Substitutions in a Minibinder for a Ferredoxin Subunit

The target is the ferredoxin subunit of a non-heme iron oxygenase.

Target sequence: MPTRLKATTVDRLPPGRGMEVKHKGLNIALFNVEGEFYAVSGVCPHSKGPLAQGRLRGRVVTCPWHGAQFDVSNGRCLRRPATDDLSVYPVYVVENIIYIETQTNSQEEAQWHT

Starting binder sequence: QNPYAGESEEEKAEIREDFREMAEMFRRQLRELRRAIRANPGSAEGREAREERREVRRIARKGAENDPEEFPETEAEYDAMAADFQ

This is the structural model for those sequences.
């Protein structure tokens, strides 16, 4: 029933850092914002820039290719040249393991982009 | 053409600072990865660090190519920039 992806462990993703997580064609960026973990689309909707490698300041990630900015806690696009929000994936921490829920997010994502 | 067209002077300054800070972040990451490679020669850890270094270098180069070191102020300046892609 639960489609939880084991992404990493808490000690492997220190605060202020992000990492790329790939799963079944999804590219996900996982971030640690001062002990809170967030997972969003891993590619910038403008030109597919690698968001996991972007600069994270607070909850704001800057894409390293053209400087588009997003709030990783809710996926909202904050600065051009991107204009679309990111998909958001639920994150759970259980016994020092970080899980990302990917089961029906594609269906929810489709609803949000209609 | 110019993905930064129409930005205010304040927004341009923020973008320039963001690219500087990202470049420094990548330089620091590459230094750390070089240390990890030297500390773990021939190990799984060393191979992972080399792969990550290649990826970080690739990403950093793309960002530097897109870095708008100067924002065109006039149509003539913008046209001159665009001509360089010929």
């Amino acid at each position: 029933m639960p489609t939880r992806l084991k992404a990493t462990t808490v000690d492997r993703l220190p605060p202020g850092r992000g990492m790329e997580v790939k799963h079944k064609g999804l590219n996900i960026a996982l971030f640690n914002v001062e002990g809170e973990f967030y997972a969003v689309s891993g590619v910038c909707p403008h030109s597919k820039g690698p968001l996991a490698q972007g600069r994270l300041r607070g909850r704001v990630v800057t894409c390293p290719w053209h400087g588009a900015q997003f709030d990783v806690s809710n996926g909202r696009c904050l600065r051009r040249p991107a204009t679309d929000d990111l998909s958001v994936y639920p994150v759970y921490v259980v016994e020092n393991i970080i899980y990302i829920e990917t089961q029906t997010n594609s269906q929810e994502e489709a609803q949000w982009h209609t | 053409q110019n993905p930064y067209a129409g930005e205010s002077e304040e927004e341009k300054a923020e973008i320039r600072e963001d690219f500087r800070e990202m470049a420094e972040m990548f330089r620091r990451q590459l230094r750390e990865l070089r240390r990890a490679i030297r500390a773990n020669p021939g190990s799984a850890e060393g191979r992972e660090a080399r792969e990550e270094r290649r990826e970080v270098r690739r990403i950093a180069r793309k960002g530097a190519e897109n870095d708008p070191e100067e924002f065109p102020e006039t149509e003539a300046e913008y046209d001159a920039m665009a001509a360089d892609f010929q």

Nothing here is measured: all structures and effects on binding are computational predictions.

1. The starting binder serves as the parent for A39->E. Binder A39 lies in helix 1 and has no stable contact with the target. The substitution is predicted to be harmless but offers no gain, so it is not kept. Glutamate also makes no lasting contact, which probably explains why the added charge matters little.

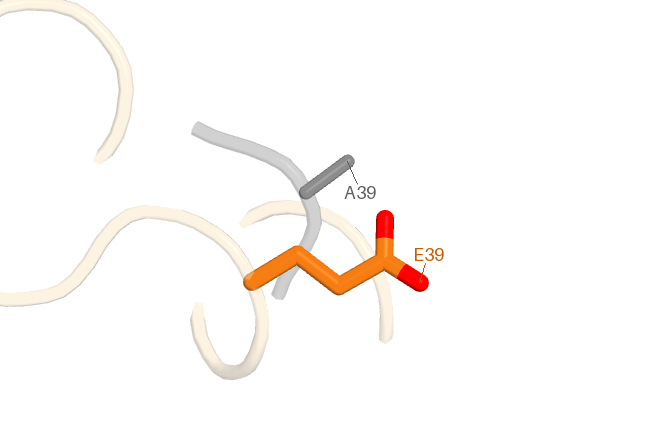
The A39->E site, with the old side chain gray and the new one orange; target residues, blue in close-ups, are too distant to appear here. Each close-up shows one of several predicted models, with close polar atoms joined by dashes; only those that persist from model to model count as bonds in the text.

2. This design combines I15->W and D18->Y in helix 1. Binder I15 only grazes target R79, whereas D18 forms salt bridges with target R55 and R79 and a hydrogen bond with Q69. The design is predicted to bind far worse than the parent and is dropped. It cannot be placed reliably on the target. Losing a negative charge between two arginines is a plausible cause, although the bulky tryptophan may contribute.

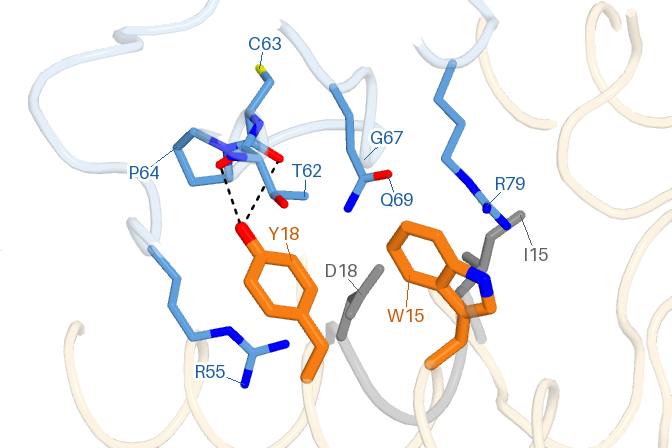
Binder I15->W and D18->Y, with target residues including R55, Q69 and R79.

3. Here I15->Q accompanies I59->Y. Binder I15 sits at the edge of target R79, while I59, in helix 2, rests against target P50, Q53 and P64. The pair is expected to reduce affinity sharply, and the parent stands. No dependable binding geometry emerges. The surface around the two prolines may suit a compact aliphatic group better than a long aromatic one, but this design cannot separate the two substitutions.

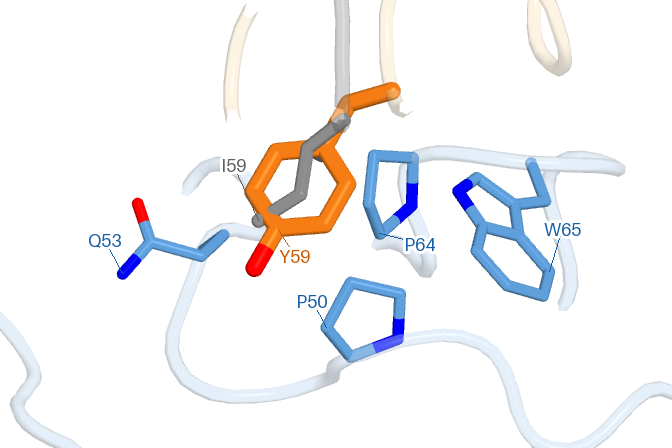
Binder I59->Y beside target P50, Q53, P64 and W65.

4. The substitutions D18->L and N66->H alter two polar sites. Binder D18 pairs with target R55 and R79. Binder N66, in helix 2, lies against target W65 and H66, hydrogen bonding to the backbone of the former and also to the latter. The design scores far below the parent and is set aside. Its contacts are uncertain, but leucine cannot form salt bridges, and histidine may not reproduce the hydrogen bond geometry of an amide.

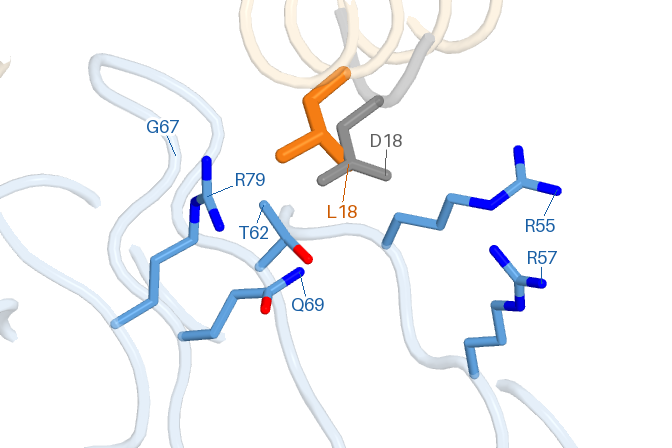
Binder D18->L, with target residues including R55, R57, Q69 and R79.

5. In this design G6->K joins I59->P. Binder G6, in the N-terminal loop, brushes target R80, and I59 covers target P50, Q53 and P64. The result is a much poorer predicted binder, and neither change is retained. The model finds no convincing complex. Proline could distort helix 2 because it lacks a backbone amide hydrogen, while lysine would bring positive charge near a target arginine.

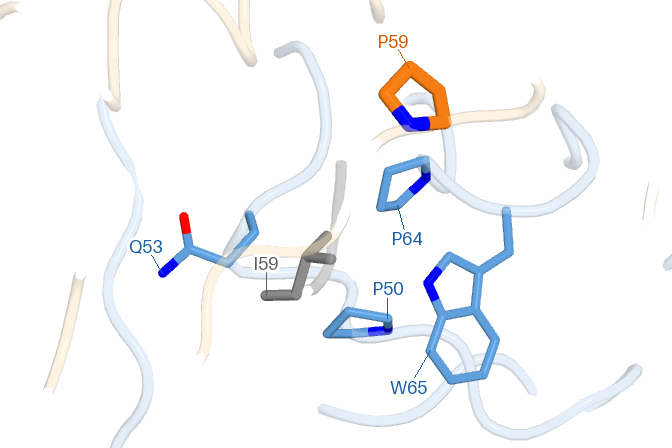
Binder I59->P, overlaid on the parent's pose, with target P50, Q53, P64 and W65.

6. Next come F26->L in helix 1 and G63->A in helix 2. Binder F26 contacts target P64, and G63 lies just within reach of target P64 and W65. Together the substitutions are predicted to be very harmful, so the parent is unchanged. The binding arrangement is unresolved. Leucine may fall short of the proline that the ring reaches, or even a methyl group may crowd the space beside the glycine.

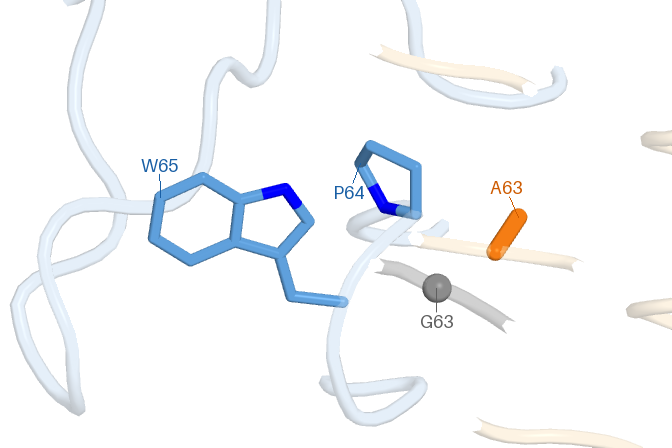
Binder G63->A beside target P64 and W65.

7. Helix 1 receives F19->L and M22->N. Binder F19 touches target H66, while M22 spans target R55, T62 and P64. The design is predicted to bind worse and is not adopted. L19 still touches target H66, and N22 keeps the P64 contact and hydrogen bonds to the R55 backbone, but no longer packs against R55 or T62. Elsewhere, binder Y4, E7 and I15 gain packing with target P81, R80 and R79, respectively, while binder N66 loses its packing with target W65 and H66 and its hydrogen bond to H66. The gains apparently do not offset the losses at the center of the interface.

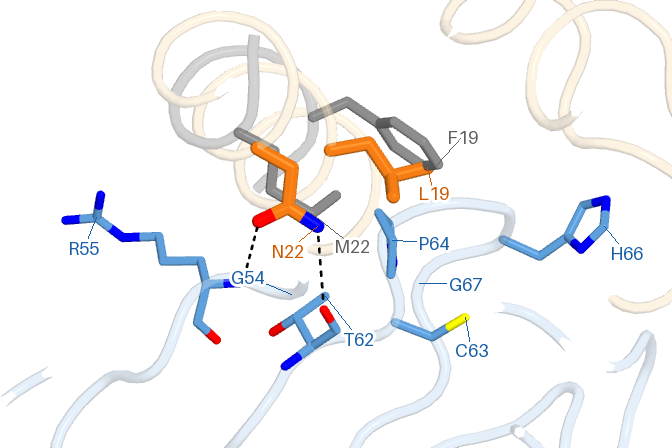
Binder F19->L and M22->N, with target residues including R55, T62, P64 and H66.

8. This design pairs Y4->L with G63->L. Binder Y4, in the N-terminal loop, leans on target H66 and hydrogen bonds to its backbone; G63 skims target P64 and W65. Predicted affinity falls steeply, and the design is discarded. There is no trustworthy pose to inspect. Leucine lacks tyrosine's ring and hydroxyl, and at position 63 it may be too large for the space, so either change could be responsible.

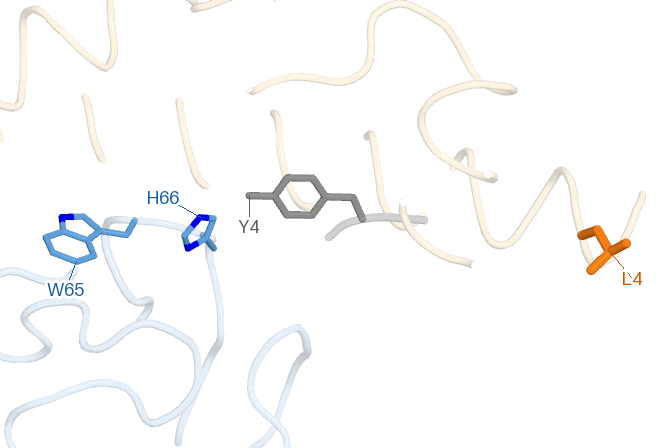
Binder Y4->L, overlaid on the parent's pose, with target W65 and H66.

9. The substitution I59->F is made alone, at the helix 2 position that meets target P50, Q53 and P64. It scores far below the parent and is not kept. Although the new contacts cannot be assigned, the loss belongs to this one change. Phenylalanine is also hydrophobic, so the site probably selects for size and shape as well as nonpolar character.

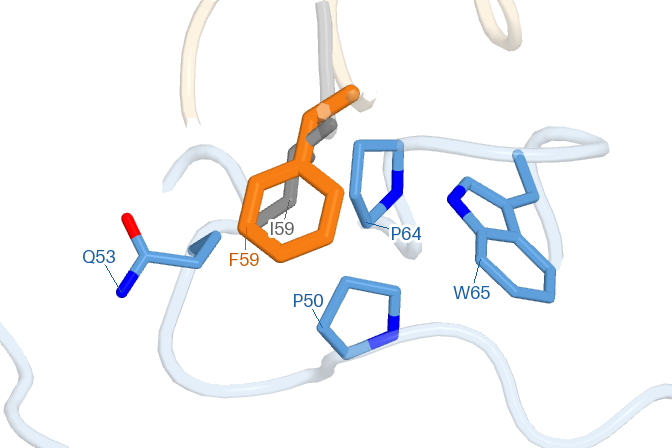
Binder I59->F beside target P50, Q53, P64 and W65.

10. Here P3->Q is combined with D18->W. Binder P3, in the N-terminal loop, nestles against target H66 and P81, and D18 engages target R55, Q69 and R79. The combination is expected to reduce affinity greatly and is rejected. Its placement on the target is uncertain. Designs with tyrosine, leucine or tryptophan at position 18 all fare badly, which suggests that the carboxylate matters, though each carries a second substitution.

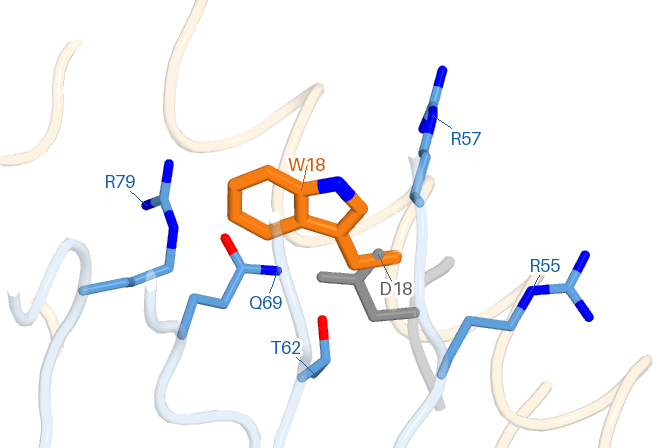
Binder D18->W with target R55, R57, T62, Q69 and R79.

11. The single substitution M25->R changes a helix 1 residue that lies over target G54 and R55. The design is a far poorer predicted binder, and methionine stays. No clear binding mode is found. A likely explanation is that arginine replaces a nonpolar contact with a positive charge, which target R55 would repel.

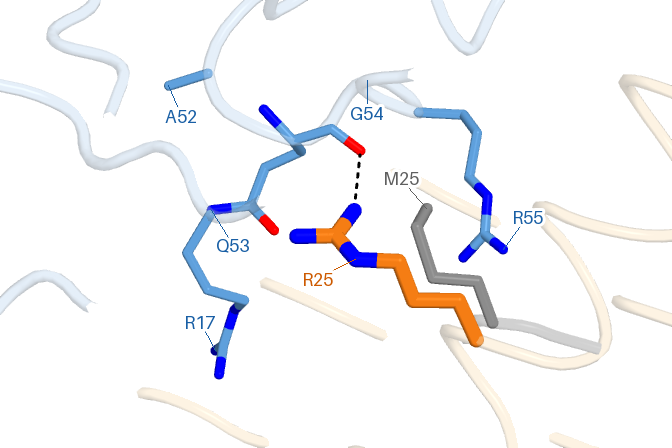
Binder M25->R with target R17, A52, Q53, G54 and R55.

12. Two charges are reversed by E55->K in helix 2 and E69->R in the following loop. Neither binder glutamate touches the target consistently. The design is predicted to bind better and becomes the parent, carrying both substitutions forward. Binder K55 forms a salt bridge with target E20, while R69 has no steady partner. The new ion pair is the likeliest source of the gain, but a longer-range effect of R69 cannot be excluded.

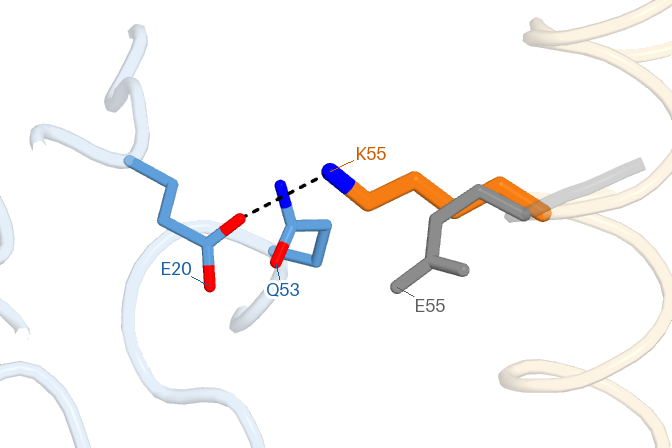
Binder E55->K with target E20 and Q53.

13. The new parent receives I59->V and D79->E. Binder I59 contacts target P50, Q53 and P64, whereas D79, in helix 3, has no persistent contact. The design scores about level with the parent, which is retained. V59 reaches the same target residues, and E79 remains unengaged. Valine is β-branched like isoleucine and only one carbon smaller, so it seems to preserve a fit that aromatic rings and proline may disrupt.

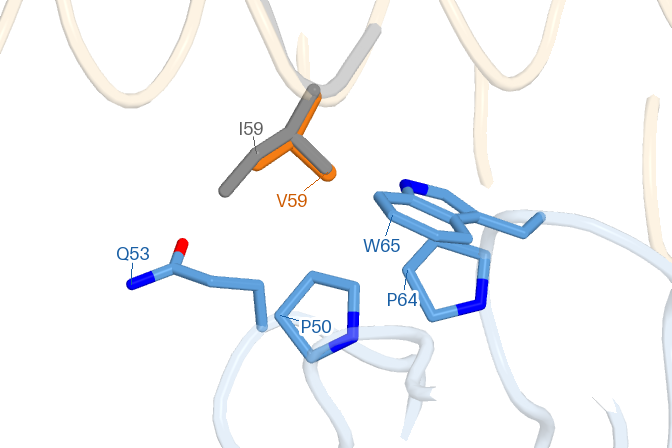
Binder I59->V beside target P50, Q53, P64 and W65.

14. This design carries P3->A and F26->L. In the parent, binder P3 touches target P81, and F26 touches target P64. The pair is predicted to be strongly harmful and is dropped. A3 still meets target P81, but L26 loses P64 and only grazes Q53. Since F26->L also occurs in design 6, suspicion falls on the missing ring, although alanine could also loosen a loop that proline stiffens.

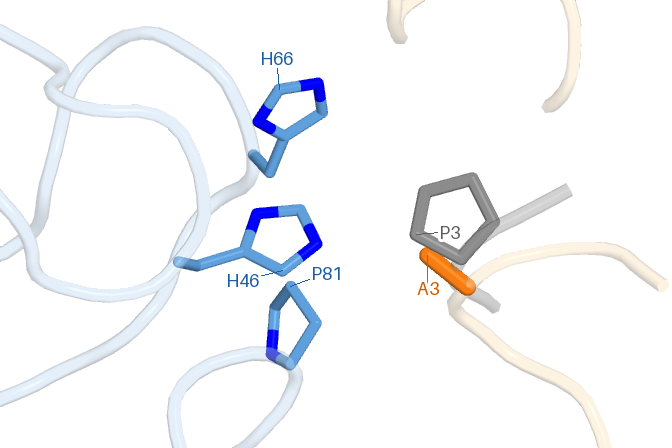
Binder P3->A with target H46, H66 and P81.

15. The substitution E11->D shortens a helix 1 side chain that has no regular partner on the target. Predicted binding is essentially unchanged, and the parent keeps E11. Aspartate likewise forms no stable contact. With the charge conserved and no interaction at stake, there is probably little to gain or lose.

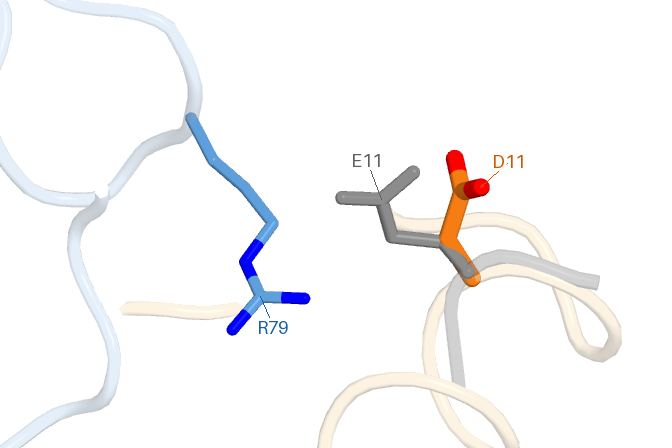
Binder E11->D with target R79.

16. Here M22->R is paired with G63->V. Binder M22 lies across target R55, T62 and P64, and G63 lightly touches target P64 and W65. The design is predicted to bind much worse and is not retained. The complex is too uncertain to reveal contacts. Arginine may be repelled by target R55, and like asparagine it is more polar than methionine. Valine may crowd position 63, as alanine and leucine might, but none of these is tested alone.

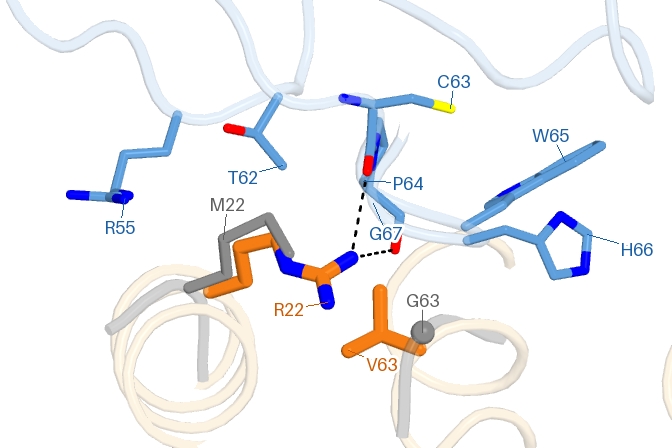
Binder M22->R and G63->V, with target residues including R55, T62, P64 and W65.

17. The substitution E7->F replaces a residue in the binder's N-terminal loop that forms a salt bridge with target R80. It is expected to enhance affinity greatly, and the design becomes the parent. F7 packs against target R80, and the backbone of binder G6 gains a hydrogen bond to the same arginine, while binder F19 loses a contact with target W65. An aromatic ring can lie against arginine in a cation-π interaction. Such packing, together with the backbone bond, may hold the loop better than a salt bridge that competes with water.

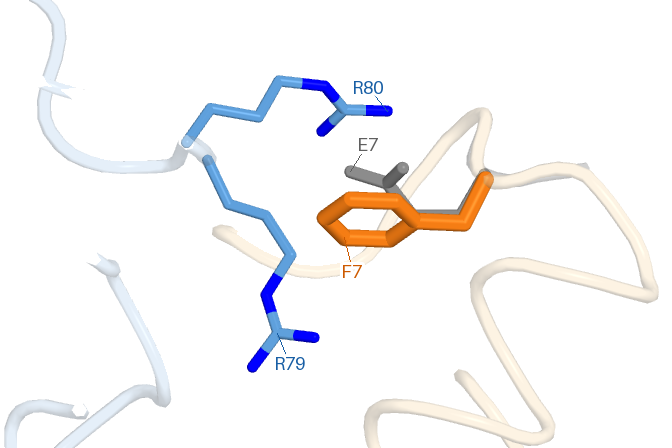
Binder E7->F with target R79 and R80.

The best design overall is design 17, which carries E7->F, E55->K and E69->R and is predicted to bind far better than the starting binder.

Final binder sequence: QNPYAGFSEEEKAEIREDFREMAEMFRRQLRELRRAIRANPGSAEGREAREERRKVRRIARKGAENDPREFPETEAEYDAMAADFQ

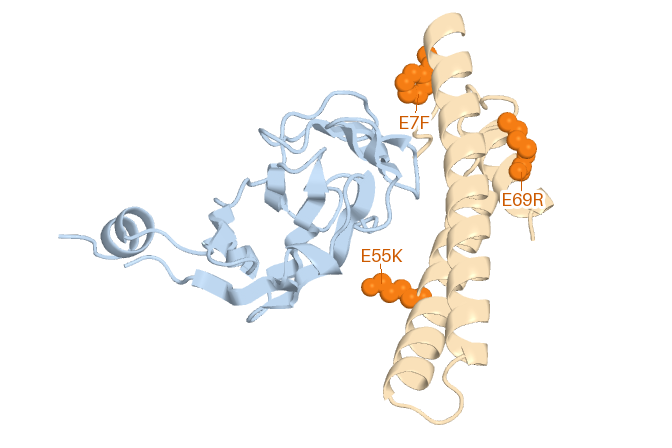
The final complex, with the target pale blue, the binder pale orange and the side chains that differ from the start as orange spheres.

For this target, the predictions favor a closely fitted nonpolar center. Binder M22, M25 and F26 cover target G54, R55, T62 and P64, and a compact branched residue at position 59, isoleucine or valine, meets target P50, Q53 and P64. Alongside them, binder P3, Y4, F19, K62 and N66 surround target W65 and H66, with N66 supplying a hydrogen bond to the target backbone.

Around this center, the favored design matches the target's charged residues. Binder D18 pairs with target R79 and hydrogen bonds to Q69, binder E21 pairs with target R55 and R57, and binder K55 pairs with target E20. Against target R80, however, phenylalanine at position 7 is preferred to glutamate.

The predictions most clearly disfavor an aromatic ring at binder position 59 and arginine at 25. Paired substitutions also argue, less directly, against replacing D18, making M22 polar, shrinking F26 or adding a side chain at G63. The changes tried at binder positions 11, 39 and 79 bring no predicted benefit.